The target is an acyltransferase from Bacteroidales, and the chain shown may be one domain of it.

Target sequence: MIKQFFKRHFHFLIMLRAYFRYVYNTHIKVTKRSAYGYMSPNTIIEPPIFWTNQSLVYLDTCKIRRGMVLINSAGKFVVKKYSAIALNCTVVTGNHKPTVGVPHLVLGSAHINDTESDIIVEEEVWIGMNCTLLCGAHIGRGAIIGACSMVNKEIPPYAVAVGSPARVIASVFTIDEIIKHEERIYPEKERFSRVFLEELFATYFEGKKSIGLDNLSGDLEEIVRNKKAQFGLVY

The binder is a nanobody of 113 residues, numbered sequentially along the chain rather than by an antibody scheme.

Starting design: QVQLQESGGGLVQAGGSLRLSCAASGNPFTPPSLGWYRQAPGKEREFVAAINTGGSTNYADSVKGRFTISRDNAKNTVYLQMNSLKPEDTAVYYCASRFSGYWGQGTQVTVSS

Structure prediction before any mutation:
């Protein structure tokens, strides 16, 4: 009777401690800038967020909506300035190679023939809700990843990519619109040149349309100016 | 910020070879997809070759079969092996981050006839 009582209470206390540890890690630790590899002061994150290894997360002037899960051991997750990641995205930097004679149950803990890559979200990327980024993902500046997509490869700059696996279906802007866009946002040394954009479009966007608009004027400019100030943007 | 530094340029006779290097540095990440571009005097800058993170390569038609791009991930360095060089290959060669738009300072390649 007394032994069964202590056994049940000890088990309950273990579960309660695990629950509070989970809540702390997903709601409180994720707000601590010093626990990141880097986190700019104006980055916005929305708990709950699960970082397996937060010290390898690098966030610059970006927004990450709630529900993100990162599974990493040695892989870095990098989100560059002006990027936005919507709800419930998953990021996995590692891959365990199936190996003859090694059952899959032990493959992950044995770390035989593992591959791992950093996952880099370049500047001004928009990742839709419920997206999955896997080992090999690298998303170029200005790309849009459609909701419910899986990315396991490089996505070129200014691509609209959708699906599982994600495929390029459009460009975000035309070449002339990209040049105009970057003149307003990026320092000259960071801008894509016309020659680079022409080769990029010939490689990835032949026969594809663009989806973006060039209609910023009047009241729209005032709205944008107020939002830029709210995010502390310096351009 | 990513910093790109080219090296290996110089003067070579037609038919000769050179190997260019592009070392990438920056805190805390290195762009995994790099390209080579070149600009001859009085001409527009043109694409030469690119390599992605997975090792897939792309070449301009004018250099296919003569130039080979490769990477050493441990050194964060991309190489351009240039064989069978022609006077028309004379240019400043630039390394660029293909997905972030950063450029190196350039290295001069001069091919004499």
């Amino acid at each position: 009777m007394i032994k069964q009582f202590f056994k049940r209470h000890f088990h309950f206390l273990i579960m309660l401690r695990a629950y509070f540890r989970y809540v702390y890690n997903t709601h409180i630790k994720v707000t601590k800038r010093s626990a990141y590899g880097y986190m700019s002061p104006n980055t916005i994150i929305e708990p709950p967020i699960f970082w397996t290894n937060q010290s390898l997360v690098y966030l610059d002037t970006c927004k990450i909506r709630r529900g993100m899960v990162l599974i990493n051991s040695a892989g870095k997750f990098v989100v560059k300035k002006y990027s936005a990641i919507a709800l419930n995205c998953t990021v996995v930097t590692g891959n365990h190679k199936p190996t003859v004679g090694v059952p899959h149950l032990v493959l992950g803990s044995a770390h035989i023939n593992d591959t791992e890559s950093d996952i880099i979200v370049e500047e001004e990327v928009w990742i839709g809700m419920n997206c999955t980024l896997l080992c090999g993902a690298h998303i170029g500046r200005g790309a849009i990843i459609g909701a419910c997509s899986m990315v396991n490869k490089e996505i070129p700059p200014y691509a609209v990519a959708v699906g599982s696996p994600a495929r390029v279906i459009a460009s975000v802007f035309t070449i002339d619109e990209i040049i105009k866009h970057e003149e307003r946002i990026y320092p000259e040394k960071e801008r894509f040149s016309r020659v680079f954009l022409e080769e990029l479009f010939a490689t990835y966007f032949e026969g594809k349309k663009s989806i973006g608009l060039d209609n910023l004027s009047g009241d729209l400019e005032e709205i944008v100016r107020n939002k830029k100030a709210q995010f502390g943007l310096v351009y | 910020q990513v910093q790109l530094q080219e090296s290996g340029g110089g003067l070579v006779q037609a038919g000769g070879s050179l190997r260019l290097s592009c070392a990438a540095s920056g805190n805390p990440f290195t762009p995994p997809s790099l390209g080579w571009y070149r600009q001859a005097p009085g001409k527009e800058r043109e694409f030469v070759a690119a390599i992605n993170t997975g090792g897939s390569t792309n070449y301009a038609d004018s250099v296919k079969g003569r130039f080979t791009i490769s990477r050493d991930n441990a050194k964060n360095t991309v190489y351009l092996q240039m064989n069978s060089l022609k006077p028309e290959d004379t240019a400043v060669y630039y390394c660029a981050s293909r997905f972030s738009g950063y450029w190196g300072q350039g290295t001069q390649v001069t091919v004499s006839s």

Structures and changes in binding alike are computed here; none is measured. In the starting model, all three binder loops (CDR1, CDR2 and CDR3) meet the target. Pro28 and Pro32 in CDR1 lie against target Tyr58 and His138. Thr53 in CDR2 hydrogen-bonds to target Glu154 through both backbone and side chain. In CDR3, Arg98 rests on target Phe196, Phe99 sits among His138, Gly140, Glu154 and Ile155, and Tyr102 hydrogen-bonds to Glu123. Framework residues Tyr37 and Phe47 reach Phe196 and Glu199. This design is the first baseline. Each variant is built on the current baseline and replaces it only if its predicted binding is better.

Binding to the target is what is examined for the variant with arginine in place of Ser100, and the predicted result is a loss relative to the baseline. Ser100 is a CDR3 residue whose backbone hydrogen-bonds to target Arg141. With arginine there, the model settles on no dependable arrangement, so no new contacts can be read. A likely reason is that a second positive charge is unwelcome so near Arg141. Serine stays.

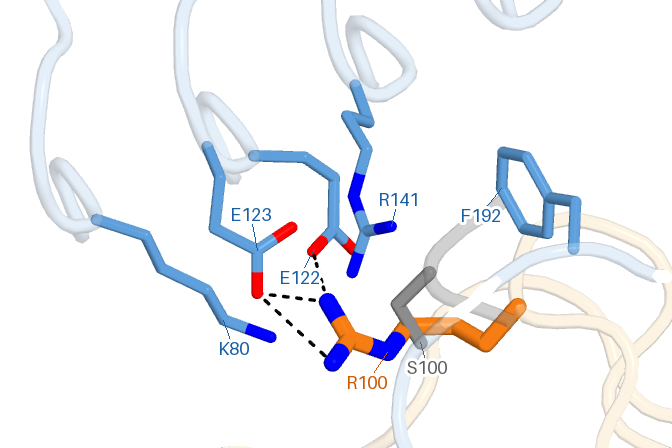
Arginine (orange) in place of Ser100 (gray) on the binder, with target residues Lys80, Glu122, Glu123, Arg141 and Phe192 in blue. In every panel, a dashed line is a polar contact in that particular model; some don't hold up in repeat predictions, and the text doesn't count them.

Once serine takes the place of Thr30, the predicted interaction between this binder and the target strengthens. Position 30 is in CDR1, where threonine only grazes target Ile120. Serine instead rests against Asp118, while Phe99, elsewhere in the binder, gives up its contact with Pro157. Perhaps the smaller, still polar side chain sits more easily beside the charged Asp118. Ser30 joins the baseline.

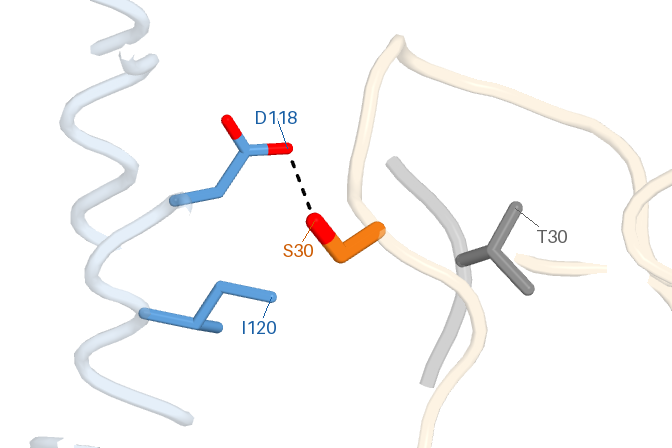
Serine in place of Thr30, shown with target residues Asp118 and Ile120.

Predicted engagement of the target by the variant with isoleucine in place of Thr53 wanes. In the baseline, this CDR2 threonine hydrogen-bonds to target Glu154 with its side chain and its backbone. The isoleucine variant gives no pose reliable enough to show what replaces those bonds. The probable cause is polarity: isoleucine's hydrocarbon side chain cannot hydrogen-bond to the acidic Glu154. The baseline keeps Thr53.

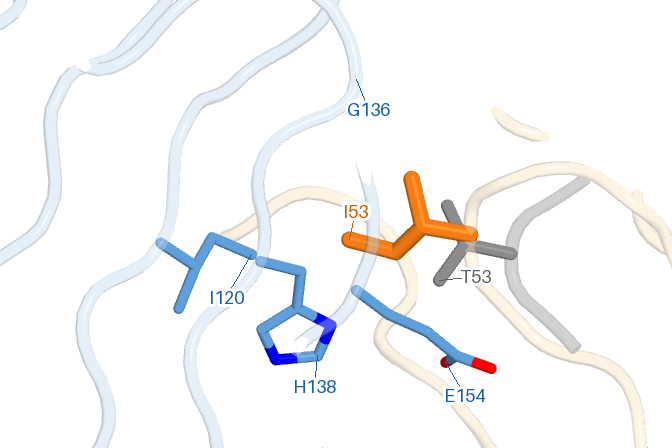
Isoleucine in place of Thr53, shown with target residues Ile120, Gly136, His138 and Glu154.

Bottom line on glutamine in place of Ser30: poorer predicted binding. This returns to the CDR1 position where serine lies against target Asp118. Glutamine is also polar and uncharged, but considerably longer, and the model cannot place it with confidence. Its extra length may be hard to fit here, though no contact is available to confirm that. Ser30 remains in the baseline.

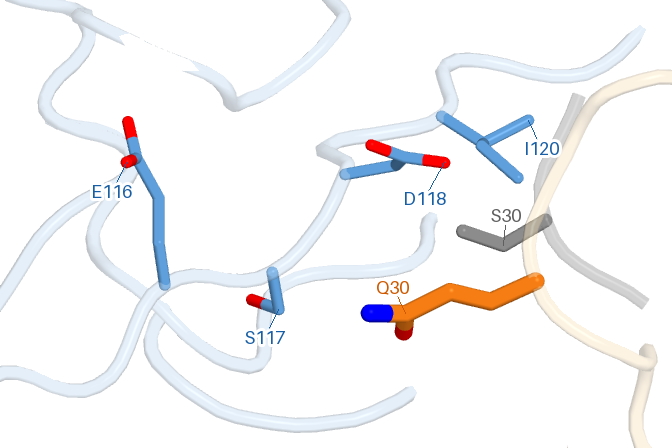
Glutamine in place of Ser30, shown with target residues Glu116, Ser117, Asp118 and Ile120.

Binding to the target is what is examined for the variant with alanine in place of Pro32 and lysine in place of Asn58, and the predicted result is a gain over the baseline. Pro32, in CDR1, has no steady target contact by this stage, and Ala32 only brushes His138. In CDR2, Asn58 lightly touches Glu199; Lys58 touches both Glu199 and Thr203, still lightly. Lysine's positive charge plausibly suits the acidic Glu199, but the two swaps are not tested apart. Both enter the baseline.

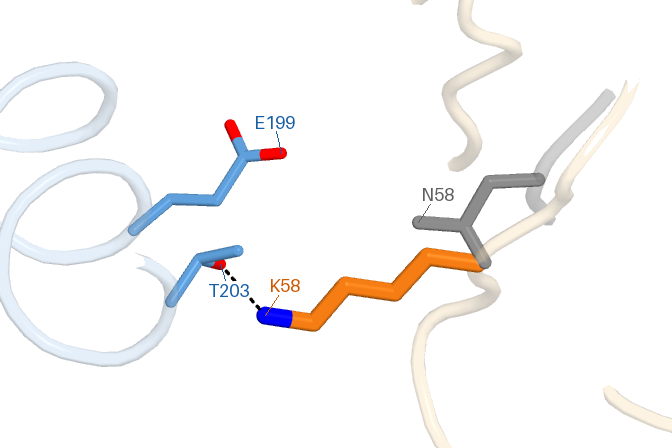
Lysine in place of Asn58, shown with target residues Glu199 and Thr203.

Once isoleucine replaces Phe29 and arginine replaces Phe99, the interaction between this binder and the target is predicted to strengthen. In CDR1, Phe29 barely meets target Val78, whereas the backbone of Ile29 hydrogen-bonds to Lys76. In CDR3, Arg99 keeps Phe99's contacts with Glu122, His138, Gly140 and Glu154, along with the backbone pairing to Arg141, and adds a salt bridge with Glu154. That new charge pairing is a reasonable explanation, although the share owed to each swap is unknown. The baseline takes on both.

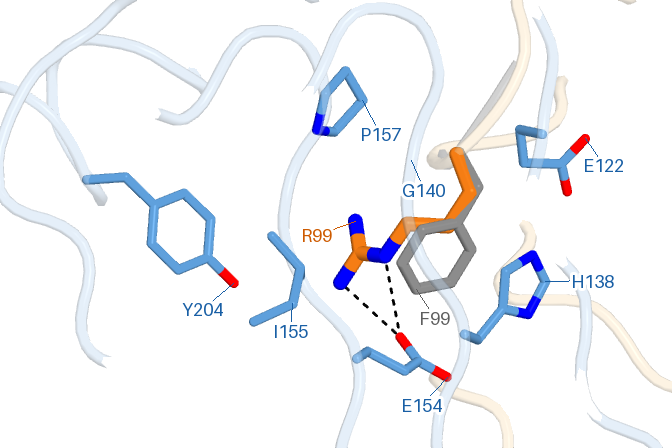
Arginine in place of Phe99, shown with target residues Glu122, His138, Gly140, Glu154, Ile155, Pro157 and Tyr204.

Engagement of the target by the variant with valine in place of Ser30 intensifies, according to the prediction. In the current baseline, Ser30 hydrogen-bonds to target Asp118 and also touches Ile120. Valine gives up the Asp118 contacts and keeps the one with Ile120, while neighboring Pro28 gains contact with Lys76. Valine's nonpolar side chain probably makes a better partner for Ile120, enough to offset the lost hydrogen bond. Val30 replaces Ser30 in the baseline.

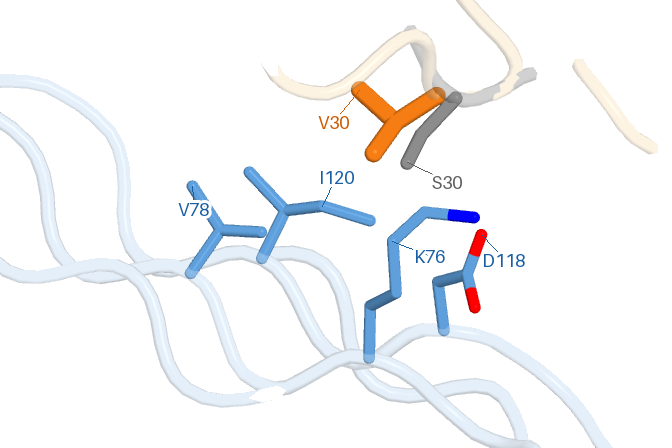
Valine in place of Ser30, shown with target residues Lys76, Val78, Asp118 and Ile120.

Bottom line on tyrosine in place of both Ser97 and Arg99: poorer predicted binding. Both positions are in CDR3. Tyr97 turns a faint touch on target Phe192 into hydrogen bonds with Glu122 and His138, and Tyr99 still hydrogen-bonds to Glu154. However, Arg99's salt bridge with Glu154 is gone, as is Trp103's backbone pairing with Lys189. The uncharged tyrosine may not make up for the lost charge pairing, but the swaps cannot be separated. Neither is kept.

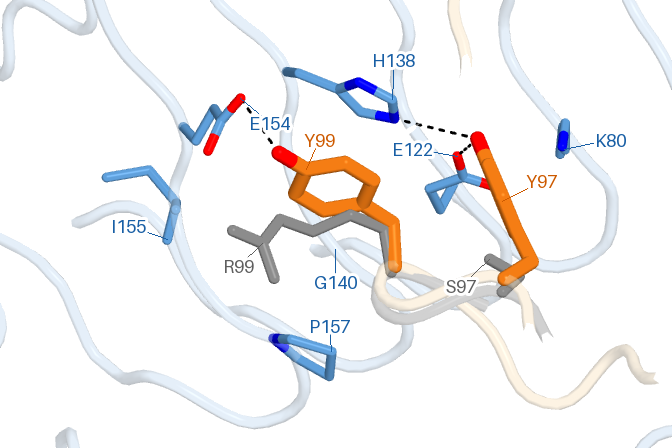
Tyrosine in place of Ser97 and Arg99, shown with target residues Lys80, Glu122, His138, Gly140, Glu154, Ile155 and Pro157.

Binding to the target is what is examined for the variant with arginine in place of Asn27 and tyrosine in place of Ile29, and the predicted result is a large loss relative to the baseline. In CDR1, Asn27 lightly touches target Gly37, Tyr38 and Tyr58, and Ile29 hydrogen-bonds to Lys76 through its backbone. No trustworthy pose emerges for the pair. Both new side chains are bulkier, which may disturb the loop, but which swap matters more is unclear. The baseline stands.

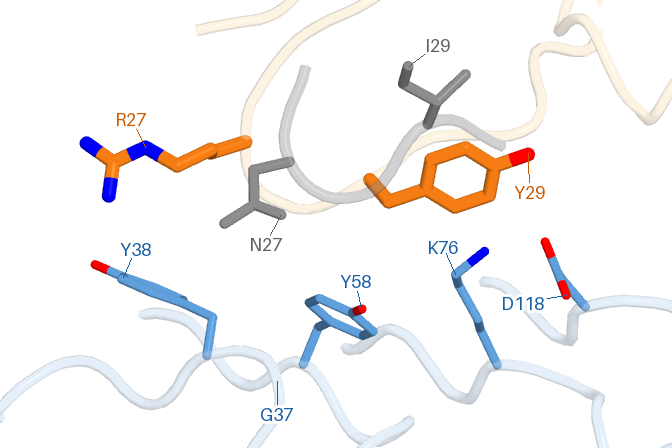
Arginine in place of Asn27 and tyrosine in place of Ile29, shown with target residues Gly37, Tyr38, Tyr58, Lys76 and Asp118.

Once valine replaces Pro28 and tyrosine replaces Arg98, the predicted interaction between this binder and the target weakens greatly. Pro28, in CDR1, rests against target Tyr58, Lys76 and Val78. Arg98, in CDR3, lies on Phe196 and forms a salt bridge with Glu199. The model finds no convincing position for either replacement. Tyrosine lacks the positive charge needed to pair with Glu199, a plausible part of the loss, though the proline swap may contribute too. Both originals stay.

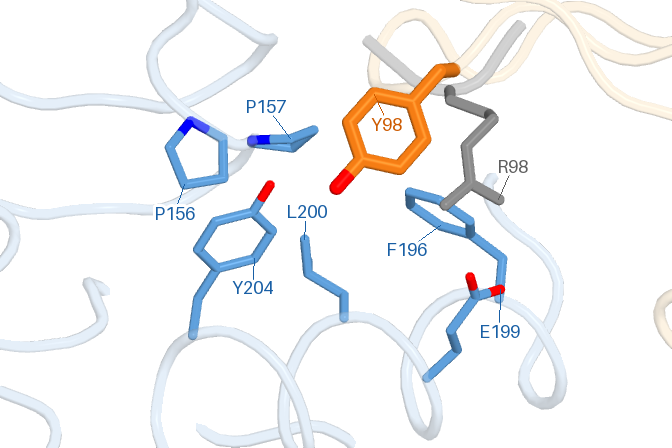
Tyrosine in place of Arg98, laid onto the earlier design's pose, with target residues Pro156, Pro157, Phe196, Glu199, Leu200 and Tyr204.

Predicted engagement of the target by the variant with tryptophan in place of Gly101 wanes severely. Gly101 is a CDR3 residue whose backbone pairs with the backbone of target Arg191. The tryptophan variant yields no pose worth interpreting. Here a single swap accounts for the whole change, and the likely problem is size: glycine has no side chain, whereas tryptophan has the largest of all. Gly101 is retained.

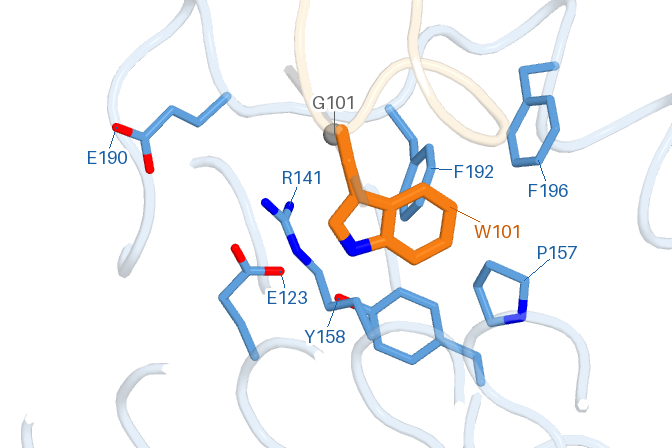
Tryptophan in place of Gly101, laid onto the earlier design's pose, with target residues Glu123, Arg141, Pro157, Tyr158, Glu190, Phe192 and Phe196.

Bottom line on threonine in place of Pro28 and aspartate in place of Ser100: much poorer predicted binding. Pro28 again loses its place against target Tyr58, Lys76 and Val78, and Ser100 its hydrogen bond to Glu123. No firm pose replaces them. Aspartate would bring a negative charge toward the already negative Glu123, which may well repel it, but the effect of threonine cannot be ruled out. The baseline is unchanged.

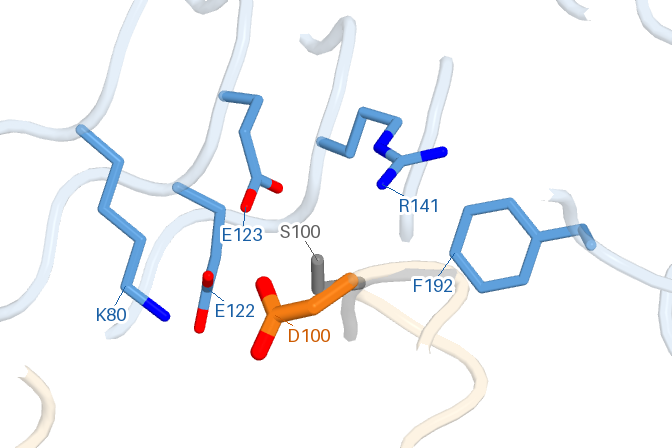
Aspartate in place of Ser100, laid onto the earlier design's pose, with target residues Lys80, Glu122, Glu123, Arg141 and Phe192.

Binding to the target is what is examined for the variant with aspartate in place of both Asn52 and Arg98, and the predicted result is a steep loss relative to the baseline. Asn52, in CDR2, just touches target Glu154; Arg98 has its salt bridge with Glu199. The model is too uncertain to show where either aspartate goes. Each swap sets a negative charge near a target glutamate, so repulsion is the natural suspect, in proportions that remain unknown. Asn52 and Arg98 stay.

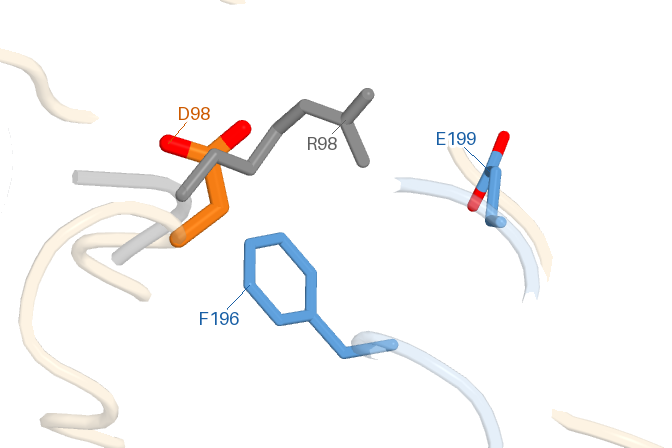
Aspartate in place of Arg98, shown with target residues Phe196 and Glu199.

Once isoleucine replaces Pro28 and lysine replaces Arg98, the interaction between this binder and the target is predicted to weaken drastically. The contacts at stake are Pro28's with target Tyr58, Lys76 and Val78, and Arg98's with Phe196 and Glu199. Neither new residue can be placed reliably. Lysine keeps the positive charge, so charge alone does not explain this result, and the proline swap may be responsible. Neither swap is adopted.

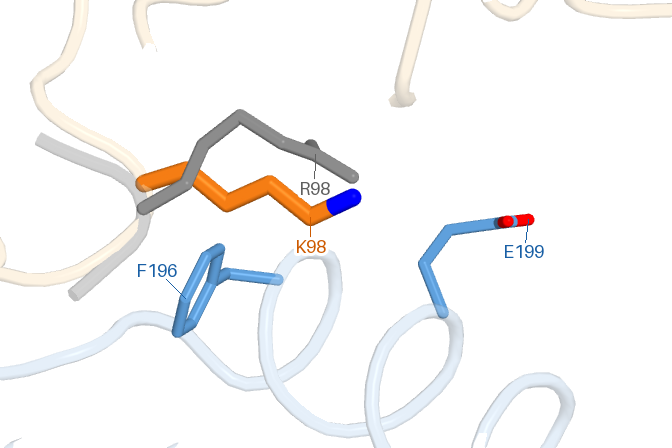
Lysine in place of Arg98, shown with target residues Phe196 and Glu199.

Engagement of the target by the variant with glutamine in place of Pro28 and tyrosine in place of Ser100 wanes markedly in the prediction. The baseline's Pro28 contacts and the hydrogen bond from Ser100 to target Glu123 have no identifiable successors, since the pose is unreliable. Tyrosine is far bulkier than serine and may crowd this part of CDR3, but the glutamine could be equally at fault. Pro28 and Ser100 remain.

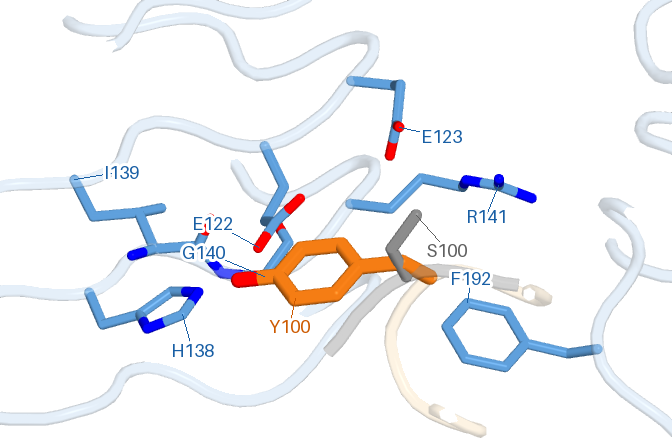
Tyrosine in place of Ser100, laid onto the earlier design's pose, with target residues Glu122, Glu123, His138, Ile139, Gly140, Arg141 and Phe192.

Bottom line on glycine in place of Asn52 and aspartate in place of Ser97: far poorer predicted binding. Asn52 only skims target Glu154, and Ser97 only skims Phe192. Losing two such faint contacts does not explain so large a drop, and the variant's pose is too uncertain to supply another reason. The baseline keeps both residues.

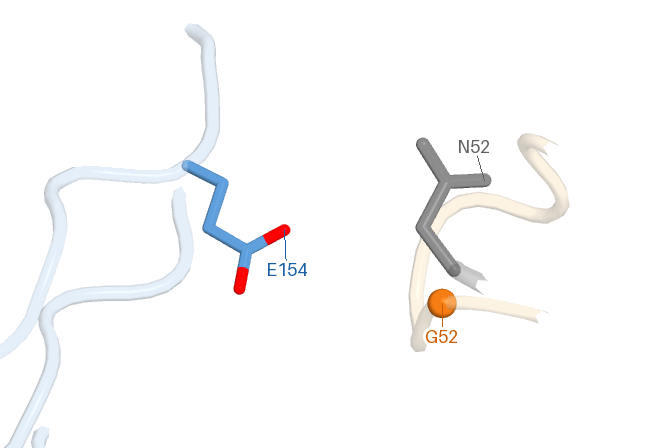
Glycine in place of Asn52, shown with target residue Glu154.

The overall best design is therefore the baseline carrying Ile29, Val30, Ala32, Lys58 and Arg99. Its binding is predicted to be far better than the starting design's, and its modelled interface is held with moderate confidence.

Final design: QVQLQESGGGLVQAGGSLRLSCAASGNPIVPASLGWYRQAPGKEREFVAAINTGGSTKYADSVKGRFTISRDNAKNTVYLQMNSLKPEDTAVYYCASRRSGYWGQGTQVTVSS

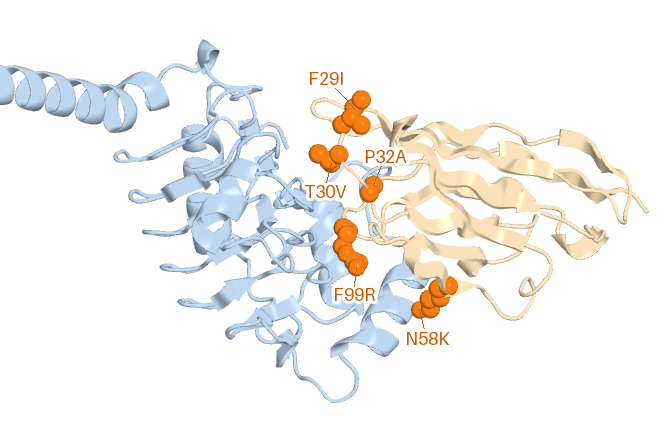
The whole final complex, with the target in pale blue, the binder in pale orange, and the side chains that differ from the starting design as orange spheres.

What the predictions favor against this target is a binder that answers its acidic residues with positive charge. In the final model, Arg99 pairs with target Glu154, while Arg98 and Lys58 both pair with Glu199. Thr53 adds a hydrogen bond to Glu154, and its swap to isoleucine, tested alone, is unfavorable. Aspartate at position 52, 97, 98 or 100 appears only in variants with large predicted losses, always beside another swap, so avoiding acids here is sensible but not proven position by position.

CDR1 calls for compact, mostly nonpolar residues. Position 30 favors serine over threonine and then valine over serine, but not glutamine. Pro28 covers Tyr58, Lys76 and Val78, and all four of its replacements coincide with large losses, though never alone. Ile29 offers a backbone hydrogen bond to Lys76. Toward the end of CDR3, small residues are preferred: Gly101 should not become tryptophan, and Ser100 does poorly as arginine, with aspartate and tyrosine also doubtful. Beyond it, Tyr102 rests on Glu190, and Trp103 hydrogen-bonds along Glu188, Lys189 and Arg191; both are unchanged throughout and are best left in place.